Student: Which surface of the target does this nanobody cover?

Tutor: A mostly helical patch on arsenate reductase from Bacteroidota, where leucines, methionines and a tyrosine lie among charged side chains.

Student: Here is the target: MSKNKTTFFYLSTCTTCTKIMAQLNLPKDVIIREIKSVNITQEELTEMHALAGSYESLFSRKAMKYRSLGLDKMELTEADYKKYILMEYTFLKRPVLITNNSIHIGNAGATIKAGYEALHGK

And the starting nanobody, numbered sequentially rather than by an antibody scheme: EVQLVESGGGVVQPGGSLRLSCAASGFTLSDYRMYWYRQAAGIERELIATIFEAGPALYVDSVKGRFTISRDNSENTMYLQMNSLRAEDTGLYYCAREDKRRDGYLYWGQGTLVTVSS

Backbone model:
Amino acid sequence: MSKNKTTFFYLSTCTTCTKIMAQLNLPKDVIIREIKSVNITQEELTEMHALAGSYESLFSRKAMKYRSLGLDKMELTEADYKKYILMEYTFLKRPVLITNNSIHIGNAGATIKAGYEALHGK
Amino acid sequence: EVQLVESGGGVVQPGGSLRLSCAASGFTLSDYRMYWYRQAAGIERELIATIFEAGPALYVDSVKGRFTISRDNSENTMYLQMNSLRAEDTGLYYCAREDKRRDGYLYWGQGTLVTVSS
């Protein structure tokens, strides 16, 4: 019973996330992980990185703090992306679905379709 | 030579306050991203606060509203004001400076011990 861990990471105040949650028709055994009330852990982010291949691909430039901290004027590195995602939940792209050995990041239609297929079979 | 010296640690009861100092030499503190880390026994160092060159600060949720990072450019010193201290805040506190040449590399102080116990 240790291998079919499926987790949906989202922000409860993000209407796009809640619409995607409904579109995905999440099975009842999916772990629902709200990222504001309990921030993402280093272990969780390490797993996401292993599946995604980069911290940059997980990092949201839409966060208000991206500009207010001046990050938009810096050359950020993988170490920087990791640090800031762990410090501030709005820097994680949302939603994130992990199911089996696949990761589905963000709200693009193709991403939602691929996530649905991964959750519900081919 | 880049040097960072922390001070201000000590023993305090839960709910108490401490102010840590990080005296910098060999560079102008406000030209660099600066960090506070802490390390509980047997655990990896944890980044808890960042102050950016322009002055904005970023905190992890476990310290938001309780800790305030600041600096005094005339003293070339960074501070961490710690209020409403809890037992889980116990640890060795380090200040650190970014290295603009080497990704992920930091210059570290020696650390100052904070013990929160009843």
């Amino acid at each position: 019973m240790s291998k079919n861990k499926t987790t949906f990471f989202y922000l409860s105040t993000c209407t796009t996330c809640t619409k995607i949650m409904a579109q995905l028709n999440l099975p009842k055994d999916v772990i629902i992980r709200e990222i504001k009330s309990v921030n993402i852990t280093q272990e969780e982010l390490t797993e996401m990185h292993a599946l995604a291949g980069s911290y940059e691909s997980l990092f949201s430039r839409k966060a208000m703090k991206y500009r207010s901290l001046g990050l938009d004027k810096m050359e950020l590195t993988e170490a920087d992306y990791k640090k800031y995602i762990l410090m501030e939940y709005t820097f994680l792209k949302r939603p994130v679905l992990i199911t089996n050995n696949s990761i589905h990041i963000g709200n693009a239609g193709a991403t939602i379709k691929a996530g649905y297929e991964a959750l519900h079979g081919k | 030579e880049v040097q960072l010296v922390e001070s201000g640690g000590g023993v305090v009861q839960p709910g108490g306050s401490l102010r840590l100092s990080c005296a910098a030499s060999g560079f102008t503190l406000s030209d660099y991203r600066m960090y506070w880390y802490r390390q509980a026994a047997g655990i990896e160092r944890e980044l808890i606060a960042t102050i950016f060159e322009a002055g904005p600060a970023l905190y992890v949720d476990s310290v938001k509203g309780r800790f305030t990072i600041s600096r005094d450019n005339s003293e070339n010193t960074m501070y961490l004001q710690m209020n409403s201290l809890r037992a889980e805040d116990t640890g060795l506190y380090y200040c650190a400076r970014e290295d603009k040449r080497r990704d992920g590399y930091l210059y570290w102080g020696q650390g100052t011990l904070v013990t929160v116990s009843s």

Tutor: The structures and binding effects we discuss are model predictions, so experiments might show something different.

Student: After Arg33Trp + Asp103Gly, does the binder bind more or less avidly?

Tutor: Far less avidly, the prediction says. In the starting binder, Arg33 in CDR1 forms a salt bridge with target Asp80 and a hydrogen bond to target Tyr84, while Asp103 in CDR3 hydrogen-bonds to target Thr77. The variant cannot be placed reliably, and the two edits' effects cannot be separated.

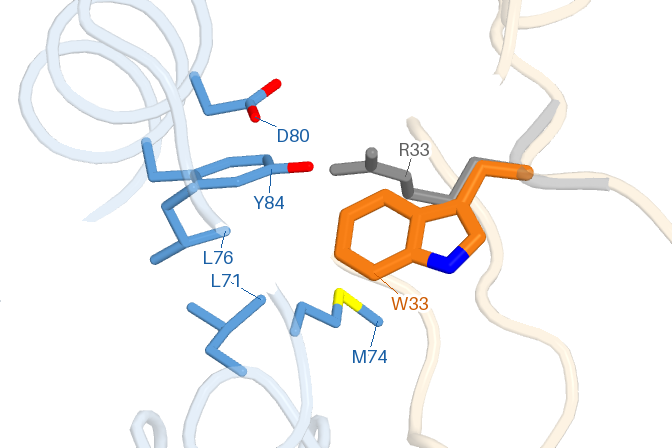
Arg33Trp overlaid on the earlier pose, with the old side chain gray, the new one orange, and target residues including Asp80 and Tyr84 blue. Here and below, any dashes link polar atoms that lie close in one sampled model; only those that persist from model to model count as bonds in the text.

Student: Does the Tyr59Phe + Asp103Asn variant lose affinity?

Tutor: Yes, much predicted affinity is lost, and no dependable complex emerges. Binder Tyr59 in CDR2, which only grazes target Met87, loses its hydroxyl, and Asp103 loses its charge beside target Thr77. Either modest change could be responsible.

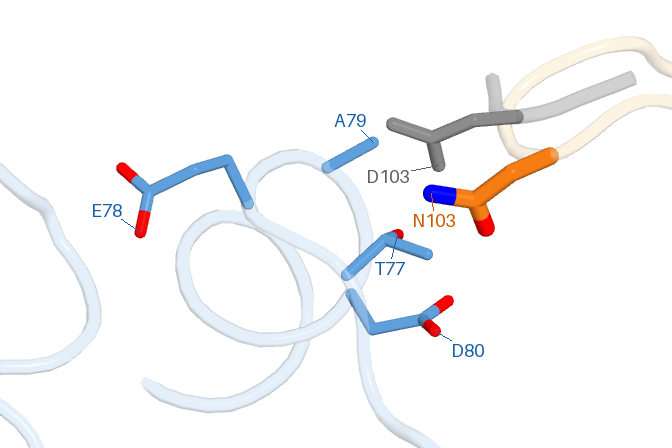
Asp103Asn overlaid on the earlier pose, near target Thr77 through Asp80.

Student: Might you tell me if Arg33Asn alone makes a weaker binder?

Tutor: Yes, a far weaker one is predicted, with no clear binding position. Asparagine is short and neutral, so it probably cannot replace arginine's pairing with target Asp80.

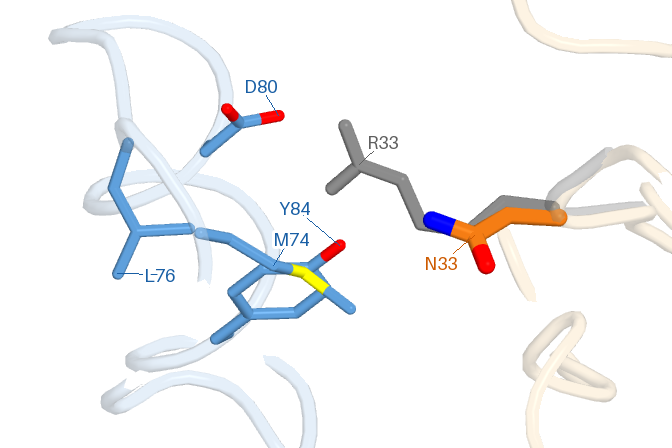
Arg33Asn overlaid on the earlier pose, near target Asp80 and Tyr84.

Student: After Leu106Asp, is binding more or less avid?

Tutor: More avid, according to the model. Leu106 in the binder's CDR3 has no steady target contact, whereas aspartate forms a salt bridge with target Lys83. That new charge pair plausibly explains the gain. This becomes the best design so far, and we build on it.

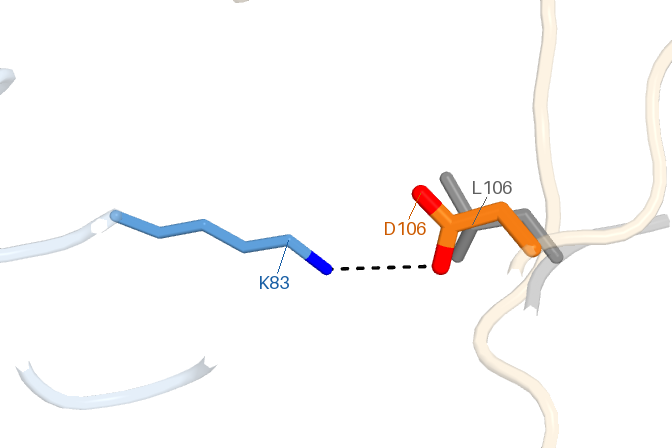
Leu106Asp beside target Lys83.

Student: Does adding Arg33Met cost affinity?

Tutor: Yes, a large loss is expected, and the binder's placement becomes uncertain. Methionine is long and flexible like arginine, but offers no charge to target Asp80 and no hydrogen-bond donor to target Tyr84. Reach alone seems insufficient.

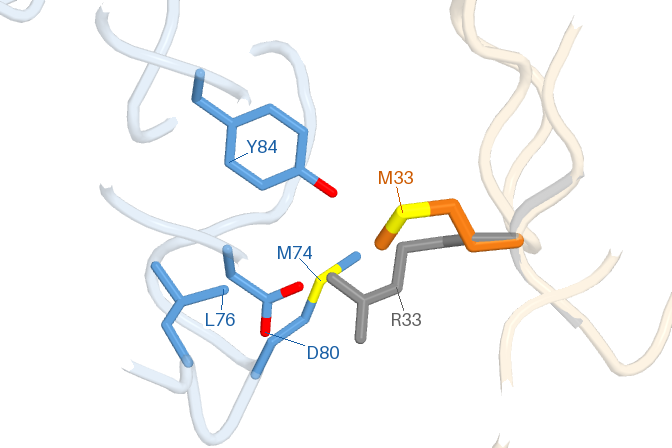
Arg33Met overlaid on the earlier pose, near target Met74, Asp80 and Tyr84.

Student: I wonder whether Arg33Met + Leu58Met makes a weaker binder.

Tutor: Yes, far weaker as modelled, without a trustworthy complex. Binder Leu58 in CDR2 normally rests against target Leu69 and Met87. Since Arg33Met is so damaging alone, this says little about methionine at 58.

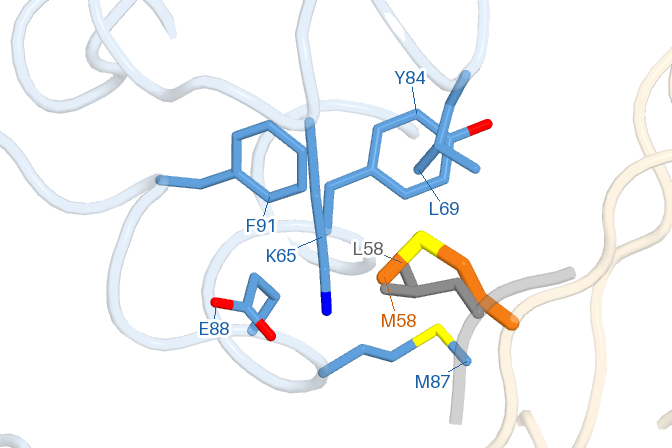
Leu58Met among target Leu69, Tyr84 and Met87.

Student: After Tyr35Arg + Phe52Met, does it bind more or less avidly?

Tutor: Far less avidly, by prediction, with no settled orientation. Binder Phe52 in CDR2 nestles among target Leu69, Leu71, Met74 and Tyr84, while Tyr35 in CDR1 skims target Asp80, Lys83 and Tyr84. Losing ring packing could hurt, as could putting a positive charge near that lysine.

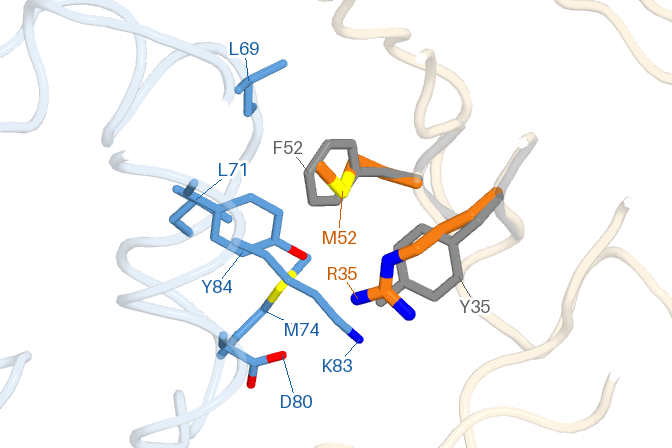
Tyr35Arg + Phe52Met overlaid on the earlier pose, near target Leu69, Met74, Lys83 and Tyr84.

Student: Does the Asp103Gly + Asp106Leu variant lose affinity?

Tutor: Yes, computed affinity falls steeply, and no reliable arrangement remains. The binder's CDR3 gives up the side chains that engage target Thr77 and Lys83. Undoing the helpful Asp106 probably contributes, but glycine's share is unclear.

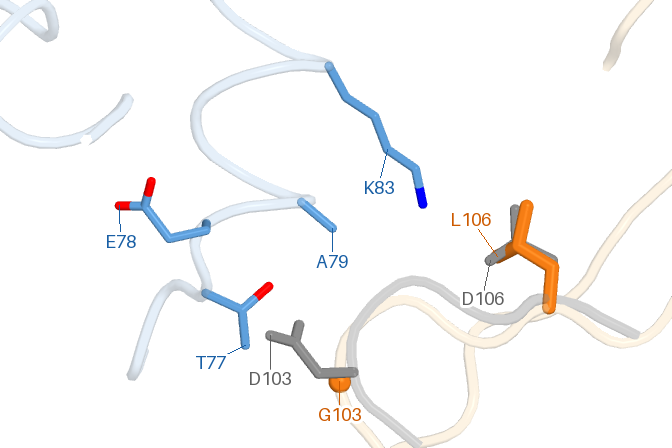
Asp103Gly + Asp106Leu overlaid on the earlier pose, near target Thr77 and Lys83.

Student: Could you tell me if Tyr35Met weakens the binder?

Tutor: Yes, it is predicted to be much weaker and cannot be placed with confidence. Tyr35's faint contacts hardly explain so large an effect. Perhaps its ring supports neighbouring binder side chains.

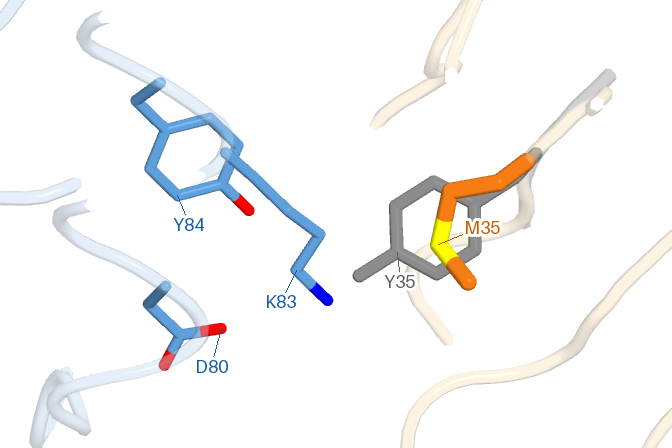
Tyr35Met beside target Asp80, Lys83 and Tyr84.

Student: After Arg33Met + Asp103Tyr, is binding more or less avid?

Tutor: Far less avid in the model, which finds no convincing complex. Target Asp80 again loses its arginine partner. That could account for the whole result, so the effect of tyrosine near target Thr77 stays unknown.

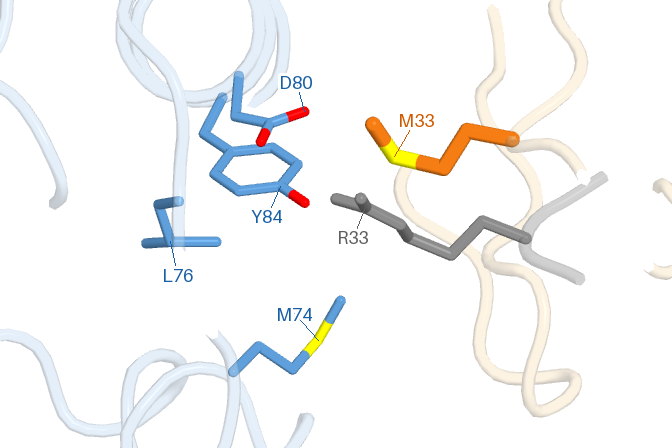
Arg33Met beside target Met74, Leu76, Asp80 and Tyr84.

Student: Does the Tyr35His variant lose affinity?

Tutor: Yes, the predicted loss is large, and the binding position is unresolved. Histidine keeps an aromatic ring, but a smaller, more polar one. Taken with the methionine result, this suggests that tyrosine's particular size and shape, or its hydroxyl, matter here.

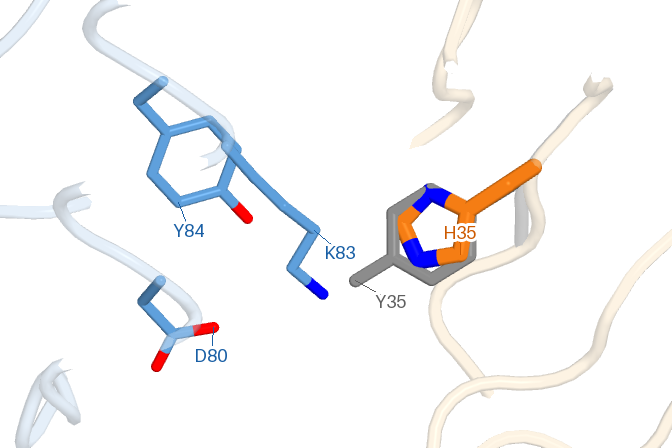
Tyr35His beside target Asp80, Lys83 and Tyr84.

Student: I am wondering whether Leu58Trp + Asp103Tyr makes a weaker binder.

Tutor: Yes, a much weaker one is expected, with no dependable fit. Bulky rings replace leucine against target Leu69 and Met87, and aspartate against target Thr77. Crowding is plausible at either site.

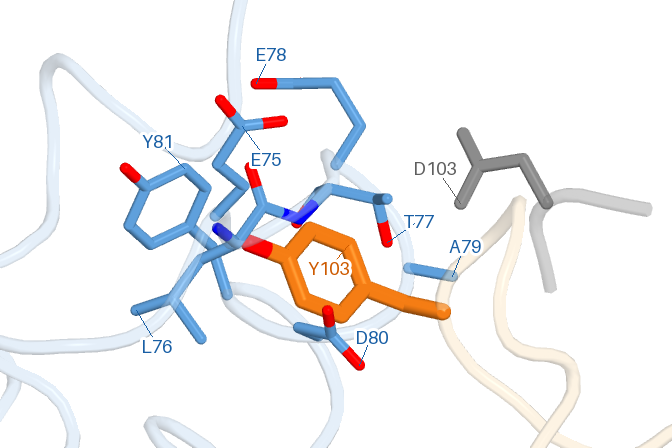
Asp103Tyr overlaid on the earlier pose, near target Glu75 through Tyr81.

Student: After Leu58Tyr alone, does it bind more or less avidly?

Tutor: Far less avidly, the model suggests, and its placement is doubtful. This isolates binder position 58. Leucine seems to suit the nonpolar space by target Leu69 and Met87, where a longer, rigid ring with a polar tip may not fit.

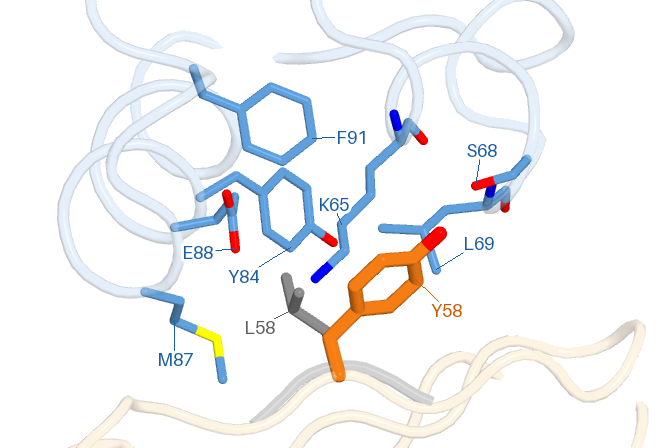
Leu58Tyr overlaid on the earlier pose, near target Leu69, Tyr84 and Met87.

Student: Does the Leu58Phe + Asp103Glu variant lose affinity?

Tutor: Yes, modelled affinity drops sharply, leaving no credible complex. Both edits keep the chemical class but add size. Phenylalanine may crowd target Leu69 and Met87, or glutamate may overshoot target Thr77, and this pair cannot tell us which.

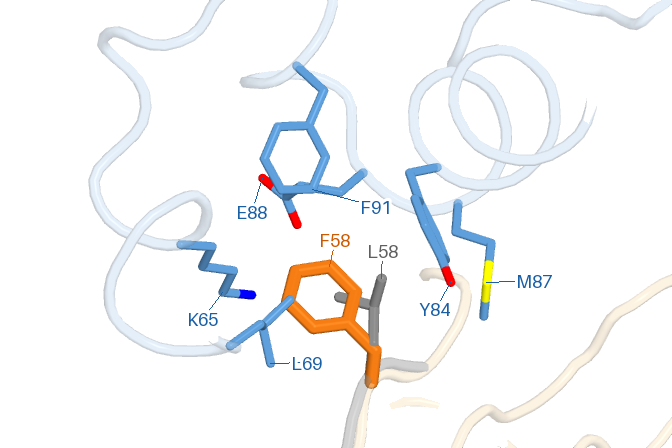
Leu58Phe overlaid on the earlier pose, near target Leu69, Met87 and Phe91.

Student: Might you tell me if Phe52Val + Ala57Val weakens the binder?

Tutor: Yes, it is predicted to be weaker. Where Phe52 reaches target Leu69, Leu71, Met74 and Tyr84, valine keeps only Met74. Binder position 57, also in CDR2, just brushes target Leu69 either way. Binder Leu58 gains packing against target Lys65, Tyr84 and Glu88, but Arg33 loses its hydrogen bond to that tyrosine. The missing ring is the likelier cause, though it is not isolated.

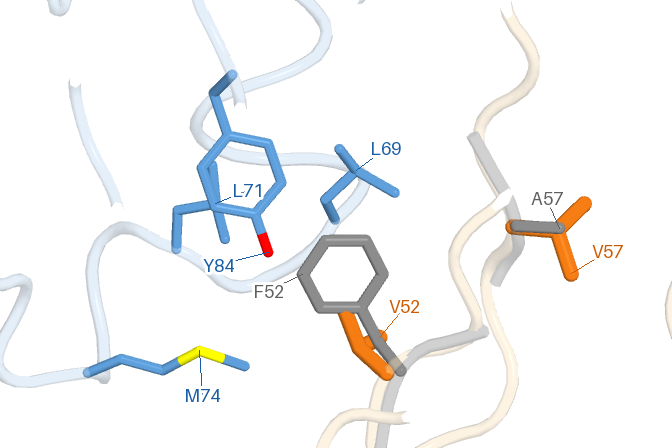
Phe52Val + Ala57Val beside target Leu69, Leu71, Met74 and Tyr84.

Student: After Glu53Pro + Ala57Thr, is binding more or less avid?

Tutor: Far more avid, by prediction, making this the best design so far, with both edits carried forward. The contacts at these positions do not explain it. Binder Glu53 grazes target Met74 and proline makes no steady contact, while threonine, like alanine, scarcely meets target Leu69. Proline might stiffen CDR2 in a useful shape, but neither edit can be credited alone.

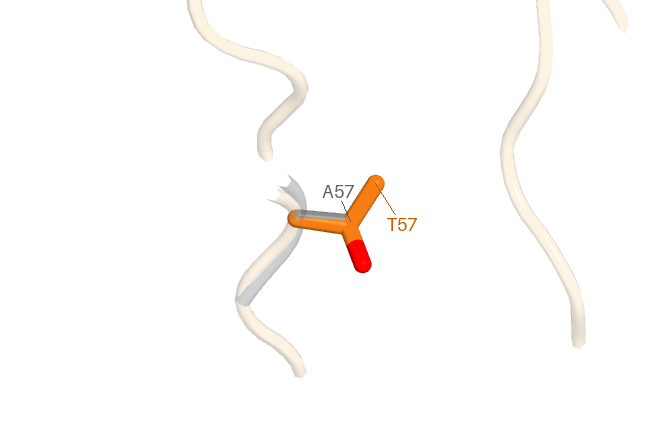
Ala57Thr, with no target residue close enough to be drawn.

Student: Does the Arg33Tyr variant lose affinity?

Tutor: Yes, a great deal of predicted affinity, along with any clear placement. In the best design so far, Arg33 lies against target Met74 as well as bonding to target Asp80 and Tyr84. Tyrosine can pack and hydrogen-bond, but like the other replacements here it lacks the positive charge, which seems important.

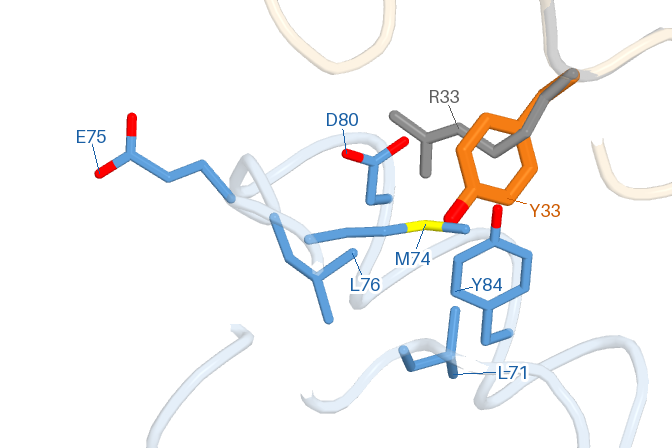
Arg33Tyr overlaid on the earlier pose, near target Met74, Asp80 and Tyr84.

Student: Which design ranks highest overall?

Tutor: The one carrying Glu53Pro + Ala57Thr + Leu106Asp. It is predicted to bind far better than the start, with moderate confidence in its interface. Its sequence is: EVQLVESGGGVVQPGGSLRLSCAASGFTLSDYRMYWYRQAAGIERELIATIFPAGPTLYVDSVKGRFTISRDNSENTMYLQMNSLRAEDTGLYYCAREDKRRDGYDYWGQGTLVTVSS

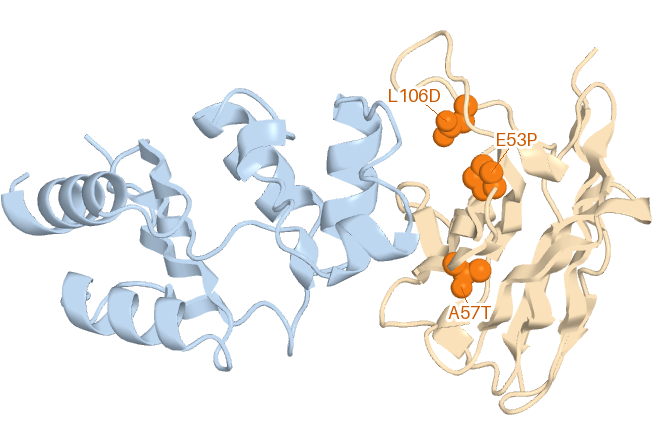
The whole final complex, with the target pale blue, the binder pale orange, and side chains that differ from the start as orange spheres.

Student: So what does this target want from a binder?

Tutor: The predictions favor matched charges beside closely fitted nonpolar packing. For the charges, keep binder Arg33 facing target Asp80 and Tyr84, and put aspartate at 106 opposite target Lys83.

For the packing, they favor the binder's aromatic Phe52 among target Leu69, Leu71, Met74 and Tyr84, its compact Leu58 against target Leu69, Tyr84 and Met87, and its Tyr35, which now rests on target Lys83. Binder Leu47, Thr50 and Val60 also cover target Met87, and Pro56 meets target Leu69, though no variant tests them. In CDR2, Pro53 and Thr57 are favored as a pair despite little direct contact.

The predictions argue against neutral residues at binder position 33, methionine or histidine at 35, and tyrosine, perhaps any large ring, at 58. Shrinking Phe52 or replacing Asp103 also looks risky, although that evidence comes only from combined edits.